# Side-chain swaps in a minibinder against adenylate kinase

The target is adenylate kinase from the Bacteroidota/Chlorobiota group.

Target sequence: MNLVLFGPPGAGKGTQAQSVCVEYGLVHLSTGNLFRAHISNETPLGKEVKSILDAGELVPDSIVLNMVKEELQKPAFQKGVVFDGFPRTVAQAEGLQDVMKEVNTSIDAFIMLDVPNDVLVQRLLSRGEGRSDDTEEKIQHRLDVYQKETTPVKGYYESKGTVYSILGIGTVEEVFSRIQSVIDSL

Starting minibinder: MEELIEKIRRIIKAYVQFADDVDEDPAYSILDEVEERVKGGGEEEFIKIFLEEVEEYNPDLAEFLRRIL

Predicted structure:
């Protein structure tokens, strides 16, 4: 079973991803953790990224897709995966489809945490480190950027009939229970 | 100095391509604020102060920048 978990800043996505992995025996795949590890361990892929950045270039999606492909070949992923923070673009989503096909599987569901905008703003304001320059306007801009990035990716998975929106209001346990209802229906 | 700042922007852009624990705009704001505060200083002092500020915002981004810079 292979899932993509998606949610705006302040939605509690990381907590839910971890709970899903524990409950269903899935492995959490964080592209951020992979990328940081490749840089820290100076792997061939990590060195390639540094070389690209030193040359004044942008890092191509093929590098993140190769990291994901290499990771998915590990035996721990036999029961499946929860992708967290990836894909973030339609190009990455298309590349991920190709990667999953190469390993003889597919994405079963794109699960989106849906939290009202005003709730997210209040959560993010209360999380501020007491910085006076954290304003509602700056927070709203971050949420607008998230929405602009998410809309095309959501459309890609909607065309496949695999998008499930989950109300992200309530306790951690209440939100998890809604996610379980979706997963158990697959 | 301009080359260093542009390199840092590319590193941040690369980081958010893989990780969703950082938004570009807050990271760029820290960069702009440190640039203004350290105006006329050397690159070594700039990097030190910038990384200290990033550490408070997101320790993983700070370590990532440390490894690349």
């Amino acid at each position: 079973m292979n899932l993509v978990l998606f949610g705006p800043p302040g939605a509690g996505k990381g907590t839910q991803a971890q709970s899903v992995c524990v409950e269903y025996g899935l492995v959490h795949l964080s592209t951020g953790n992979l990328f940081r590890a490749h840089i820290s361990n100076e792997t061939p892929l990590g060195k390639e990224v540094k070389s690209i950045l030193d040359a004044g270039e942008l890092v191509p999606d093929s590098i993140v897709l190769n990291m994901v492909k290499e990771e998915l070949q590990k035996p721990a992923f036999q029961k499946g995966v929860v992708f967290d923070g990836f894909p973030r673009t339609v190009a990455q989503a298309e590349g991920l489809q190709d990667v999953m096909k190469e390993v003889n599987t597919s994405i079963d569901a794109f699960i989106m945490l849906d939290v009202p905008n005003d709730v997210l703003v209040q959560r993010l304001l209360s999380r501020g480190e007491g910085r006076s320059d954290d304003t509602e306007e700056k927070i709203q801009h971050r949420l607008d950027v998230y929405q602009k990035e998410t809309t095309p990716v959501k459309g890609y998975y909607e065309s496949k009939g695999t998008v499930y929106s989950i109300l992200g209001i309530g306790t951690v346990e209440e939100v998890f229970s809604r996610i379980q209802s979706v997963i158990d229906s697959l | 100095m301009e080359e260093l700042i542009e390199k840092i922007r590319r590193i941040i852009k690369a980081y958010v391509q893989f990780a969703d624990d950082v938004d570009e705009d807050p990271a760029y704001s820290i960069l702009d604020e440190v640039e203004e505060r350290v105006k006329g200083g050397g690159e070594e002092e700039f990097i030190k102060i910038f990384l200290e500020e990033v550490e408070e915002y997101n320790p993983d981004l700070a370590e990532f920048l440390r490894r690349i810079l």

All structures here are models, and all effects on binding are computed estimates that no experiment has checked.

## Variant 1: R10->N

The starting design is the first template, the best design so far against which a variant is compared. Its R10, in helix 1, hydrogen-bonds to the backbone of target L53 and lies against target G56.

The variant is a poorer predicted binder and is discarded. It cannot be placed reliably on the target, so its contacts are unknown. Asparagine's shorter reach may matter in this template.

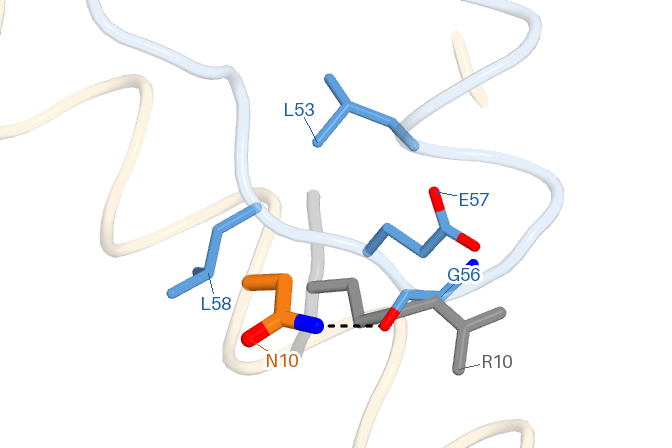
R10->N near target L53, G56, E57 and L58, with the old side chain gray, the new one orange and target residues blue. In every panel, a dashed line is a polar contact in that particular model; a bond that most other predictions lack is treated as absent in the text.

## Variant 2: Q17->M

Binder Q17, also in helix 1, hydrogen-bonds to the backbone of target V59.

The swap ranks lower and is dropped. The binding position becomes uncertain. Methionine lacks glutamine's amide, and this template may depend on that polar anchor.

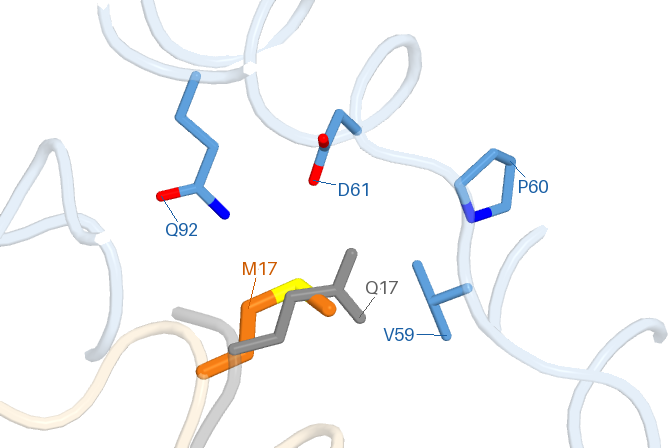
Q17->M beside target V59, P60, D61 and Q92.

## Variant 3: D20->E

Binder D20, in the loop after helix 1, forms a salt bridge with target K13 while lying near the like-charged target D84.

The swap is predicted to be damaging here and is not kept. Glutamate preserves the charge and adds only a methylene, but no dependable complex emerges to explain the result.

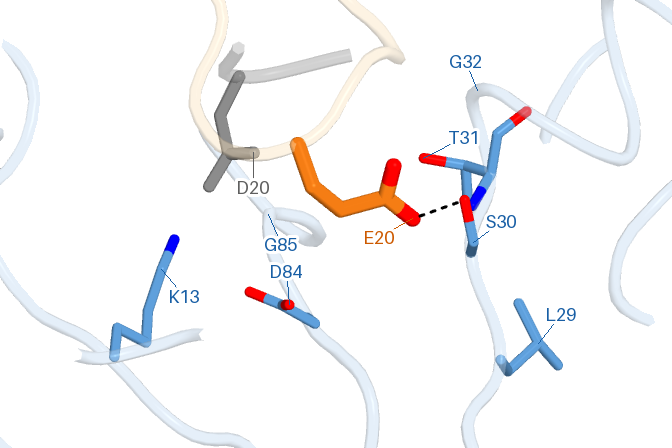
D20->E near target K13, T31, G32, D84 and G85.

## Variant 4: F18->M + I68->L

Binder F18 fills a hydrophobic patch formed by target F35, V59, I63 and V64, and its backbone hydrogen-bonds to target T31 and G32. Binder I68, in helix 4, touches target I39, K50 and L53.

The pair ranks lower, and the template stands. With the docking uncertain, neither swap can be singled out.

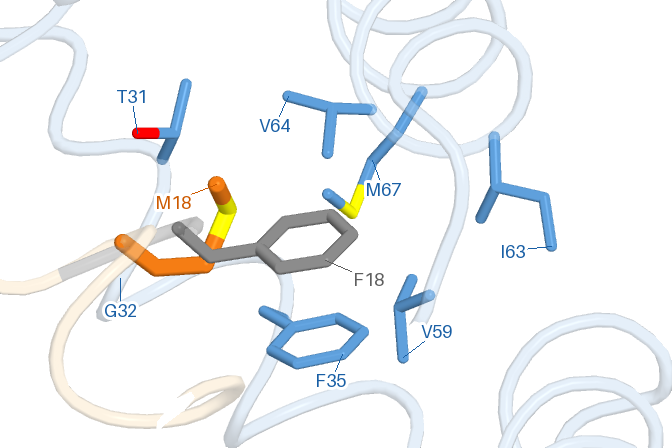
F18->M among target T31, G32, F35, V59, I63, V64 and M67.

## Variant 5: P26->E

Binder P26, in helix 2, has no persistent contact with the target.

The variant is a better predicted binder and becomes the template. The contacts do not explain why: E26 approaches the like-charged target D134, and binder D23 loses its salt bridge to target R142. Glutamate may benefit from nearby positive charge on the target, or suit the helix better.

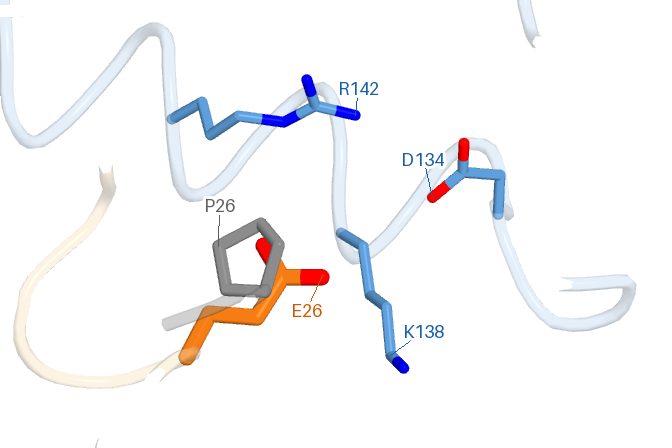
P26->E near target D134, K138 and R142.

## Variant 6: Y28->L + D60->N + I68->L

Binder Y28 makes no steady target contact, and D60 rests against target R36. Binder I68 touches target I39 and L53, with a backbone hydrogen bond to target K50.

The combination ranks higher, and all three swaps enter the template. L28 stays out of contact, N60 still meets target R36, and L68 lies against target I39 and K50. Binder Q17 gains a hydrogen bond to target D61. A subtle reseating of the binder may be responsible, but no single swap can be credited.

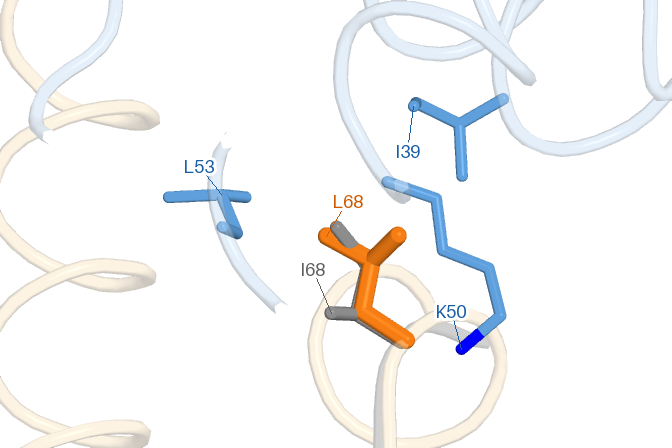
I68->L beside target I39, K50 and L53.

## Variant 7: D25->H

Binder D25, in helix 2, hydrogen-bonds to target H141.

The swap is predicted to be tolerated, without displacing the template. H25 leans against target H141 instead, and binder Q17 loses its bond to target D61. Ring contact may compensate for the missing polar interactions.

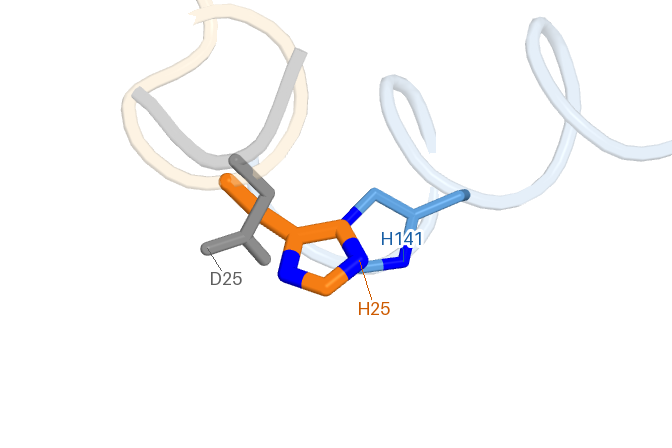
D25->H next to target H141.

## Variant 8: Q17->M + E63->M + R67->K

Binder Q17 now touches target V59 and hydrogen-bonds to target V59, D61 and Q92. In helix 4, E63 has no lasting target contact, while R67 lies across target I39 and S40.

The variant ranks level with the template, which is retained. M17 trades its hydrogen bonds for nonpolar contact with target V59 and P60, and M63 remains unengaged. K67 keeps arginine's neighbors and adds a salt bridge to target E42. Methionine at 17, unfavorable in variant 2, may be supported by the revised template or the accompanying swaps.

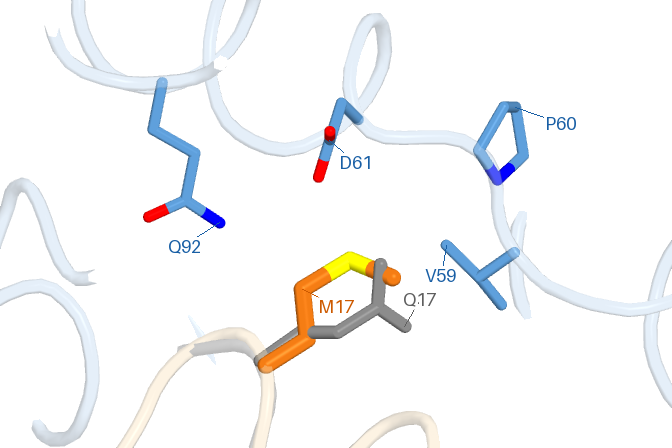
Q17->M with target V59, P60, D61 and Q92.

## Variant 9: E53->F + N60->V + F64->W

Binder E53, in helix 3, grazes target R131. In helix 4, N60 meets target R36, and F64 sits against target F35 and I39.

This is a much poorer predicted binder and is rejected. F53 finds no steady partner, V60 stays by target R36, and W64 extends to R36 as well. Binder Y15 loses its hold on that arginine, hydrogen bond included. The bulky indole may crowd out Y15, although the other swaps could contribute.

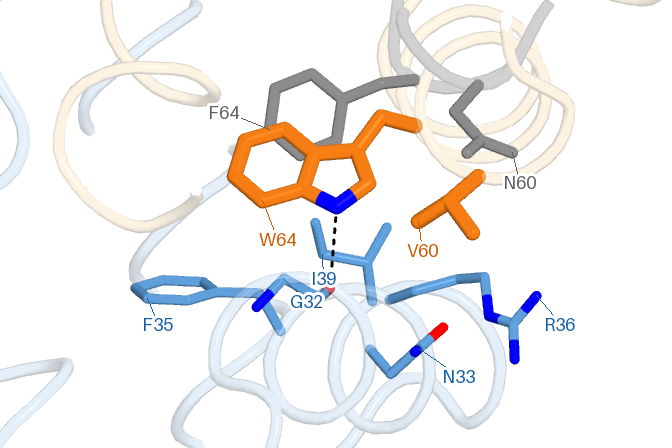
F64->W + N60->V near target F35, R36 and I39.

## Variant 10: R67->K

Binder R67 contacts target I39 and S40.

Predicted binding is essentially unchanged, so arginine stays. K67 touches the same residues, without the salt bridge seen in variant 8. Either long, basic side chain seems able to cover this surface.

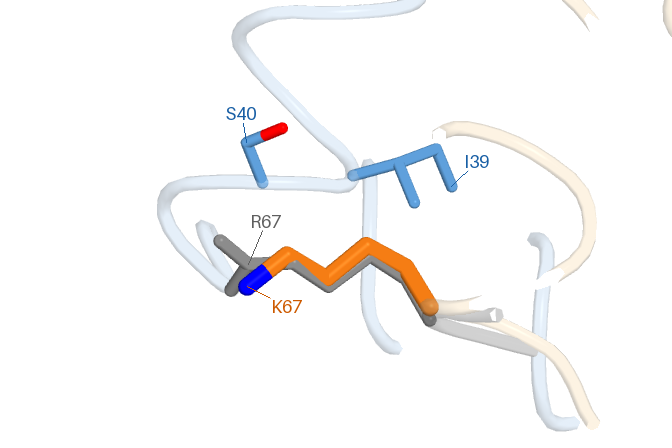
R67->K beside target I39 and S40.

## Variant 11: F18->M

Binder F18 is nestled among target F35, V59, I63, V64 and M67, with backbone hydrogen bonds to target T31 and G32.

The swap is predicted to be neutral and is not adopted. M18 preserves the backbone bonds and touches target T31, F35 and V64, while binder A14 gains contact with target F35. A flexible hydrophobic chain apparently suffices in this template, which also carries L68, even though the same pair ranked lower in variant 4.

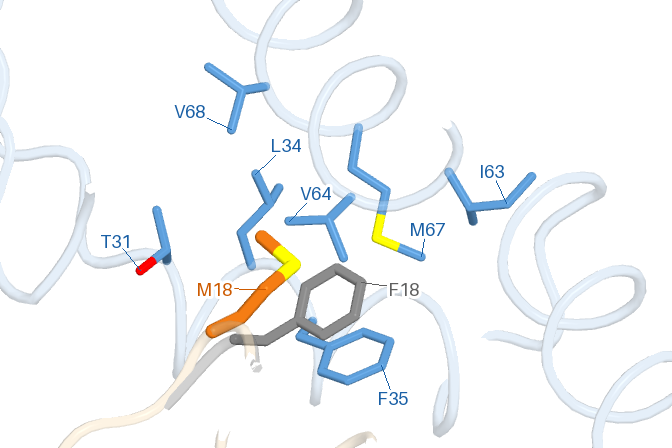
F18->M among target T31, F35, I63, V64 and M67.

## Variant 12: E26->R + F64->L

In the current template, binder E26 forms a salt bridge with target R142, and F64 touches target F35 and I39.

The variant ranks about the same, leaving the template in place. R26 pairs with target D133, and L64 keeps phenylalanine's partners. Binder Y15 gains contact with target F35, while binder D21 loses its salt bridge to target R36. The mixed charges around position 26 seem to offer a partner for either sign.

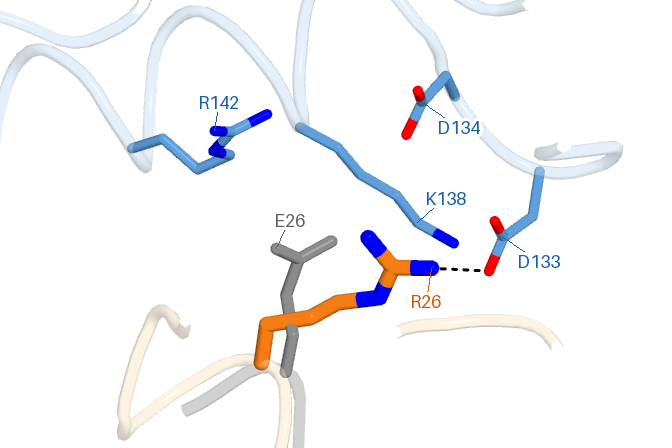
E26->R near target D133, D134, K138 and R142.

## Variant 13: R10->P

Binder R10 hydrogen-bonds to the backbone of target L53 and runs along target G56, E57 and L58.

The swap is predicted to be severely damaging and is discarded. P10 only brushes target L53 and E57. Farther away, binder F18 loses target I63, and binder D21 loses its salt bridge to target R36. Proline lacks a backbone NH and probably distorts helix 1, which would explain such distant losses.

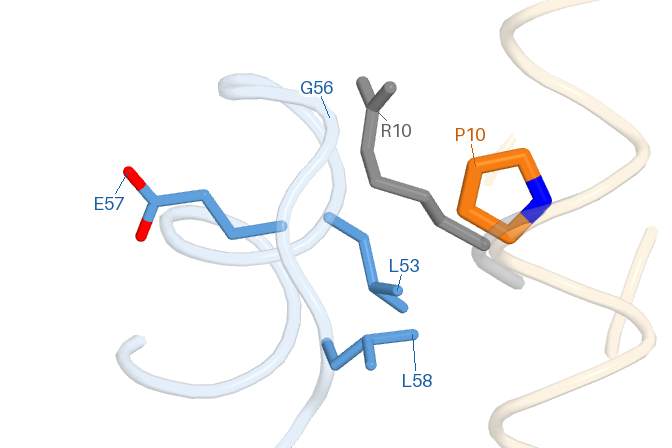
R10->P beside target L53, G56, E57 and L58.

## Variant 14: R10->W + K13->Q + Q17->F

All three binder positions face the same target loop. R10 follows target G56 to L58, K13 touches target L58, and Q17 hydrogen-bonds to target V59, D61 and Q92.

The variant ranks far lower and is set aside. No trustworthy binding position is found. The new aromatic rings may be too bulky for this surface, but the swaps cannot be separated.

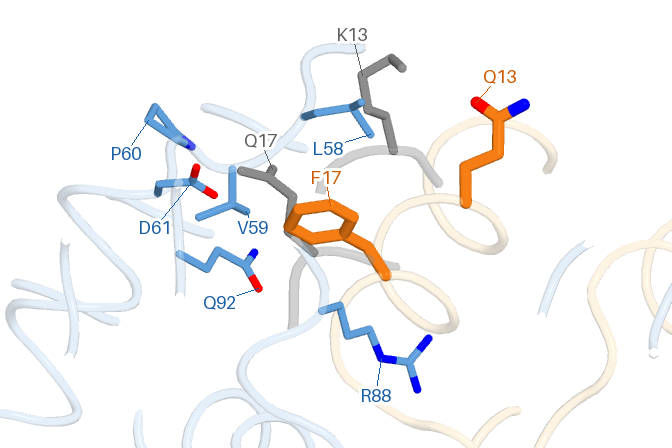
Q17->F + K13->Q near target L58, V59, P60, D61, R88 and Q92.

## Variant 15: R10->M + F18->Y + Y57->V

Binder R10 bonds to the backbone of target L53, F18 occupies the hydrophobic patch, and Y57, in helix 3, lightly touches target R131.

The result is a poorer predicted binder, so the template holds. M10 touches target E57 and L58 without the hydrogen bond, and V57 rests on target R131. Y18 bonds to target D61 and reaches target F86 but leaves target V59, I63 and M67. Binder K13 loses target L58, and binder Q17 loses target V59. The tyrosine hydroxyl may shift helix 1, though its effect is not isolated.

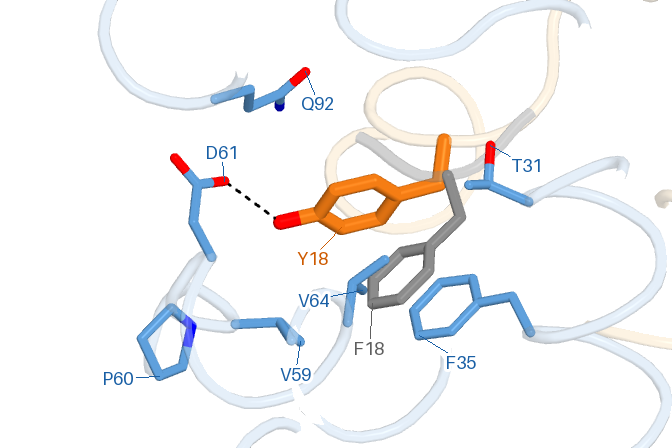
F18->Y among target T31, F35, V59, D61 and V64.

## Variant 16: D20->E + F64->V

Binder D20 forms a salt bridge with target K13, touches target G85 and lies near target D84. Binder F64 contacts target F35 and I39.

The pair is predicted to be advantageous and becomes the template. E20 keeps aspartate's interactions and also reaches target R88. V64 retains only target F35, which binder Y15 now touches too, and binder R67 gains a hydrogen bond to target S40. The smaller valine may make room for Y15. Since D20->E ranked lower in variant 3, any benefit from it seems to depend on context, and neither swap earns sole credit.

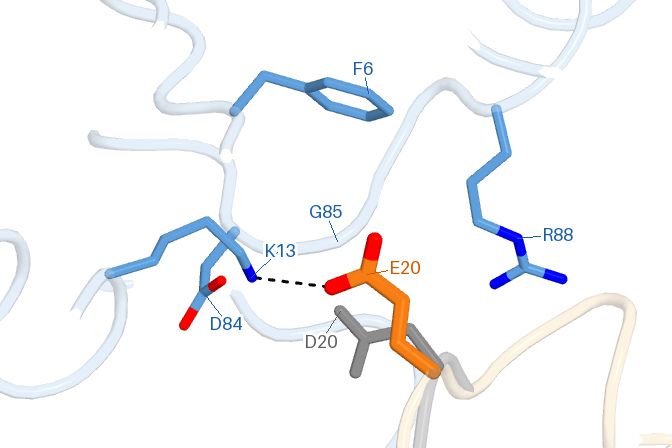
D20->E with target F6, K13, D84, G85 and R88.

## Variant 17: R10->N

Binder R10 still bonds to the backbone of target L53 and lies along target G56, E57 and L58.

The swap is predicted to be tolerated, and the template is unchanged. N10 touches only target L58, while binder K7 and I11 gain contact with target D54 and L53, respectively. Unlike the starting design, this template may have enough support elsewhere to spare the arginine.

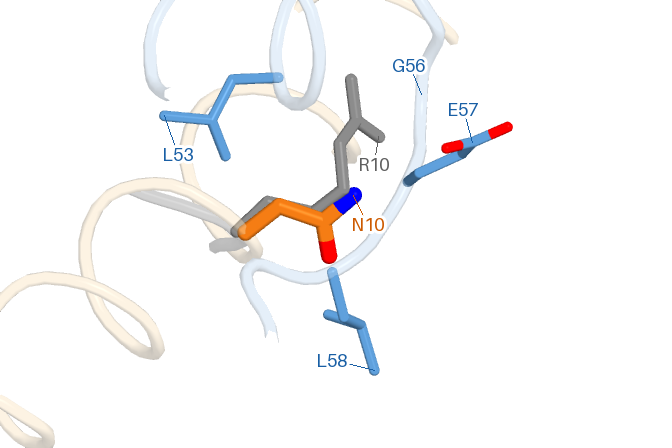
R10->N near target L53, G56, E57 and L58.

## What the predictions favor

The best design is variant 16, carrying D20->E + P26->E + Y28->L + D60->N + F64->V + I68->L. It is a far better predicted binder than the starting design, and its interface is modeled with confidence.

Final sequence: MEELIEKIRRIIKAYVQFAEDVDEDEALSILDEVEERVKGGGEEEFIKIFLEEVEEYNPNLAEVLRRLL

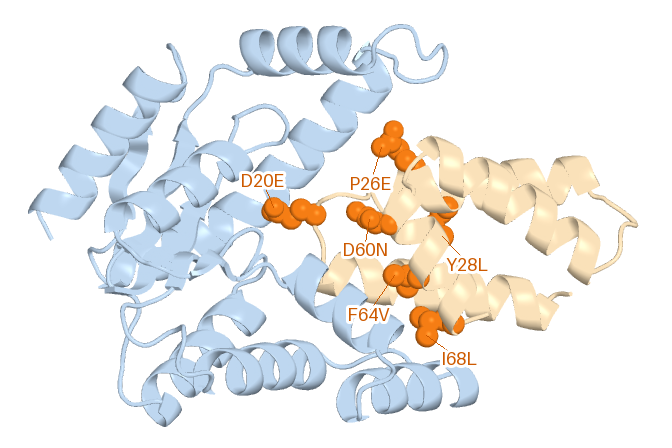
The final complex, with the target pale blue, the binder pale orange and side chains that differ from the start as orange spheres.

Binder helix 1 and the following loop carry the center of the interface. The predictions favor phenylalanine or methionine at 18, in the hydrophobic patch around target F35 and V64, with backbone bonds to target T31 and G32. R10 and Q17 anchor to the backbone of target L53 and V59, though later templates tolerate N10 or, with other swaps, M17. Y15 hydrogen-bonds to target R36. The best design places acidic side chains at 20 and 21, opposite target K13 and R36.

In helix 2, the models favor glutamate over proline at 26, near target R142, and accept aspartate or histidine at 25. Along helix 4, they suit a modest aliphatic residue at 64, arginine or lysine at 67, and leucine at 68, together covering target F35, I39, S40 and K50.

The clearest swap to avoid is proline at 10. Tryptophan at 10 or 64, phenylalanine at 17 and tyrosine at 18 are also suspect, although each appears only in a combination that ranks lower. Even a conservative swap can fare differently once the rest of the binder changes.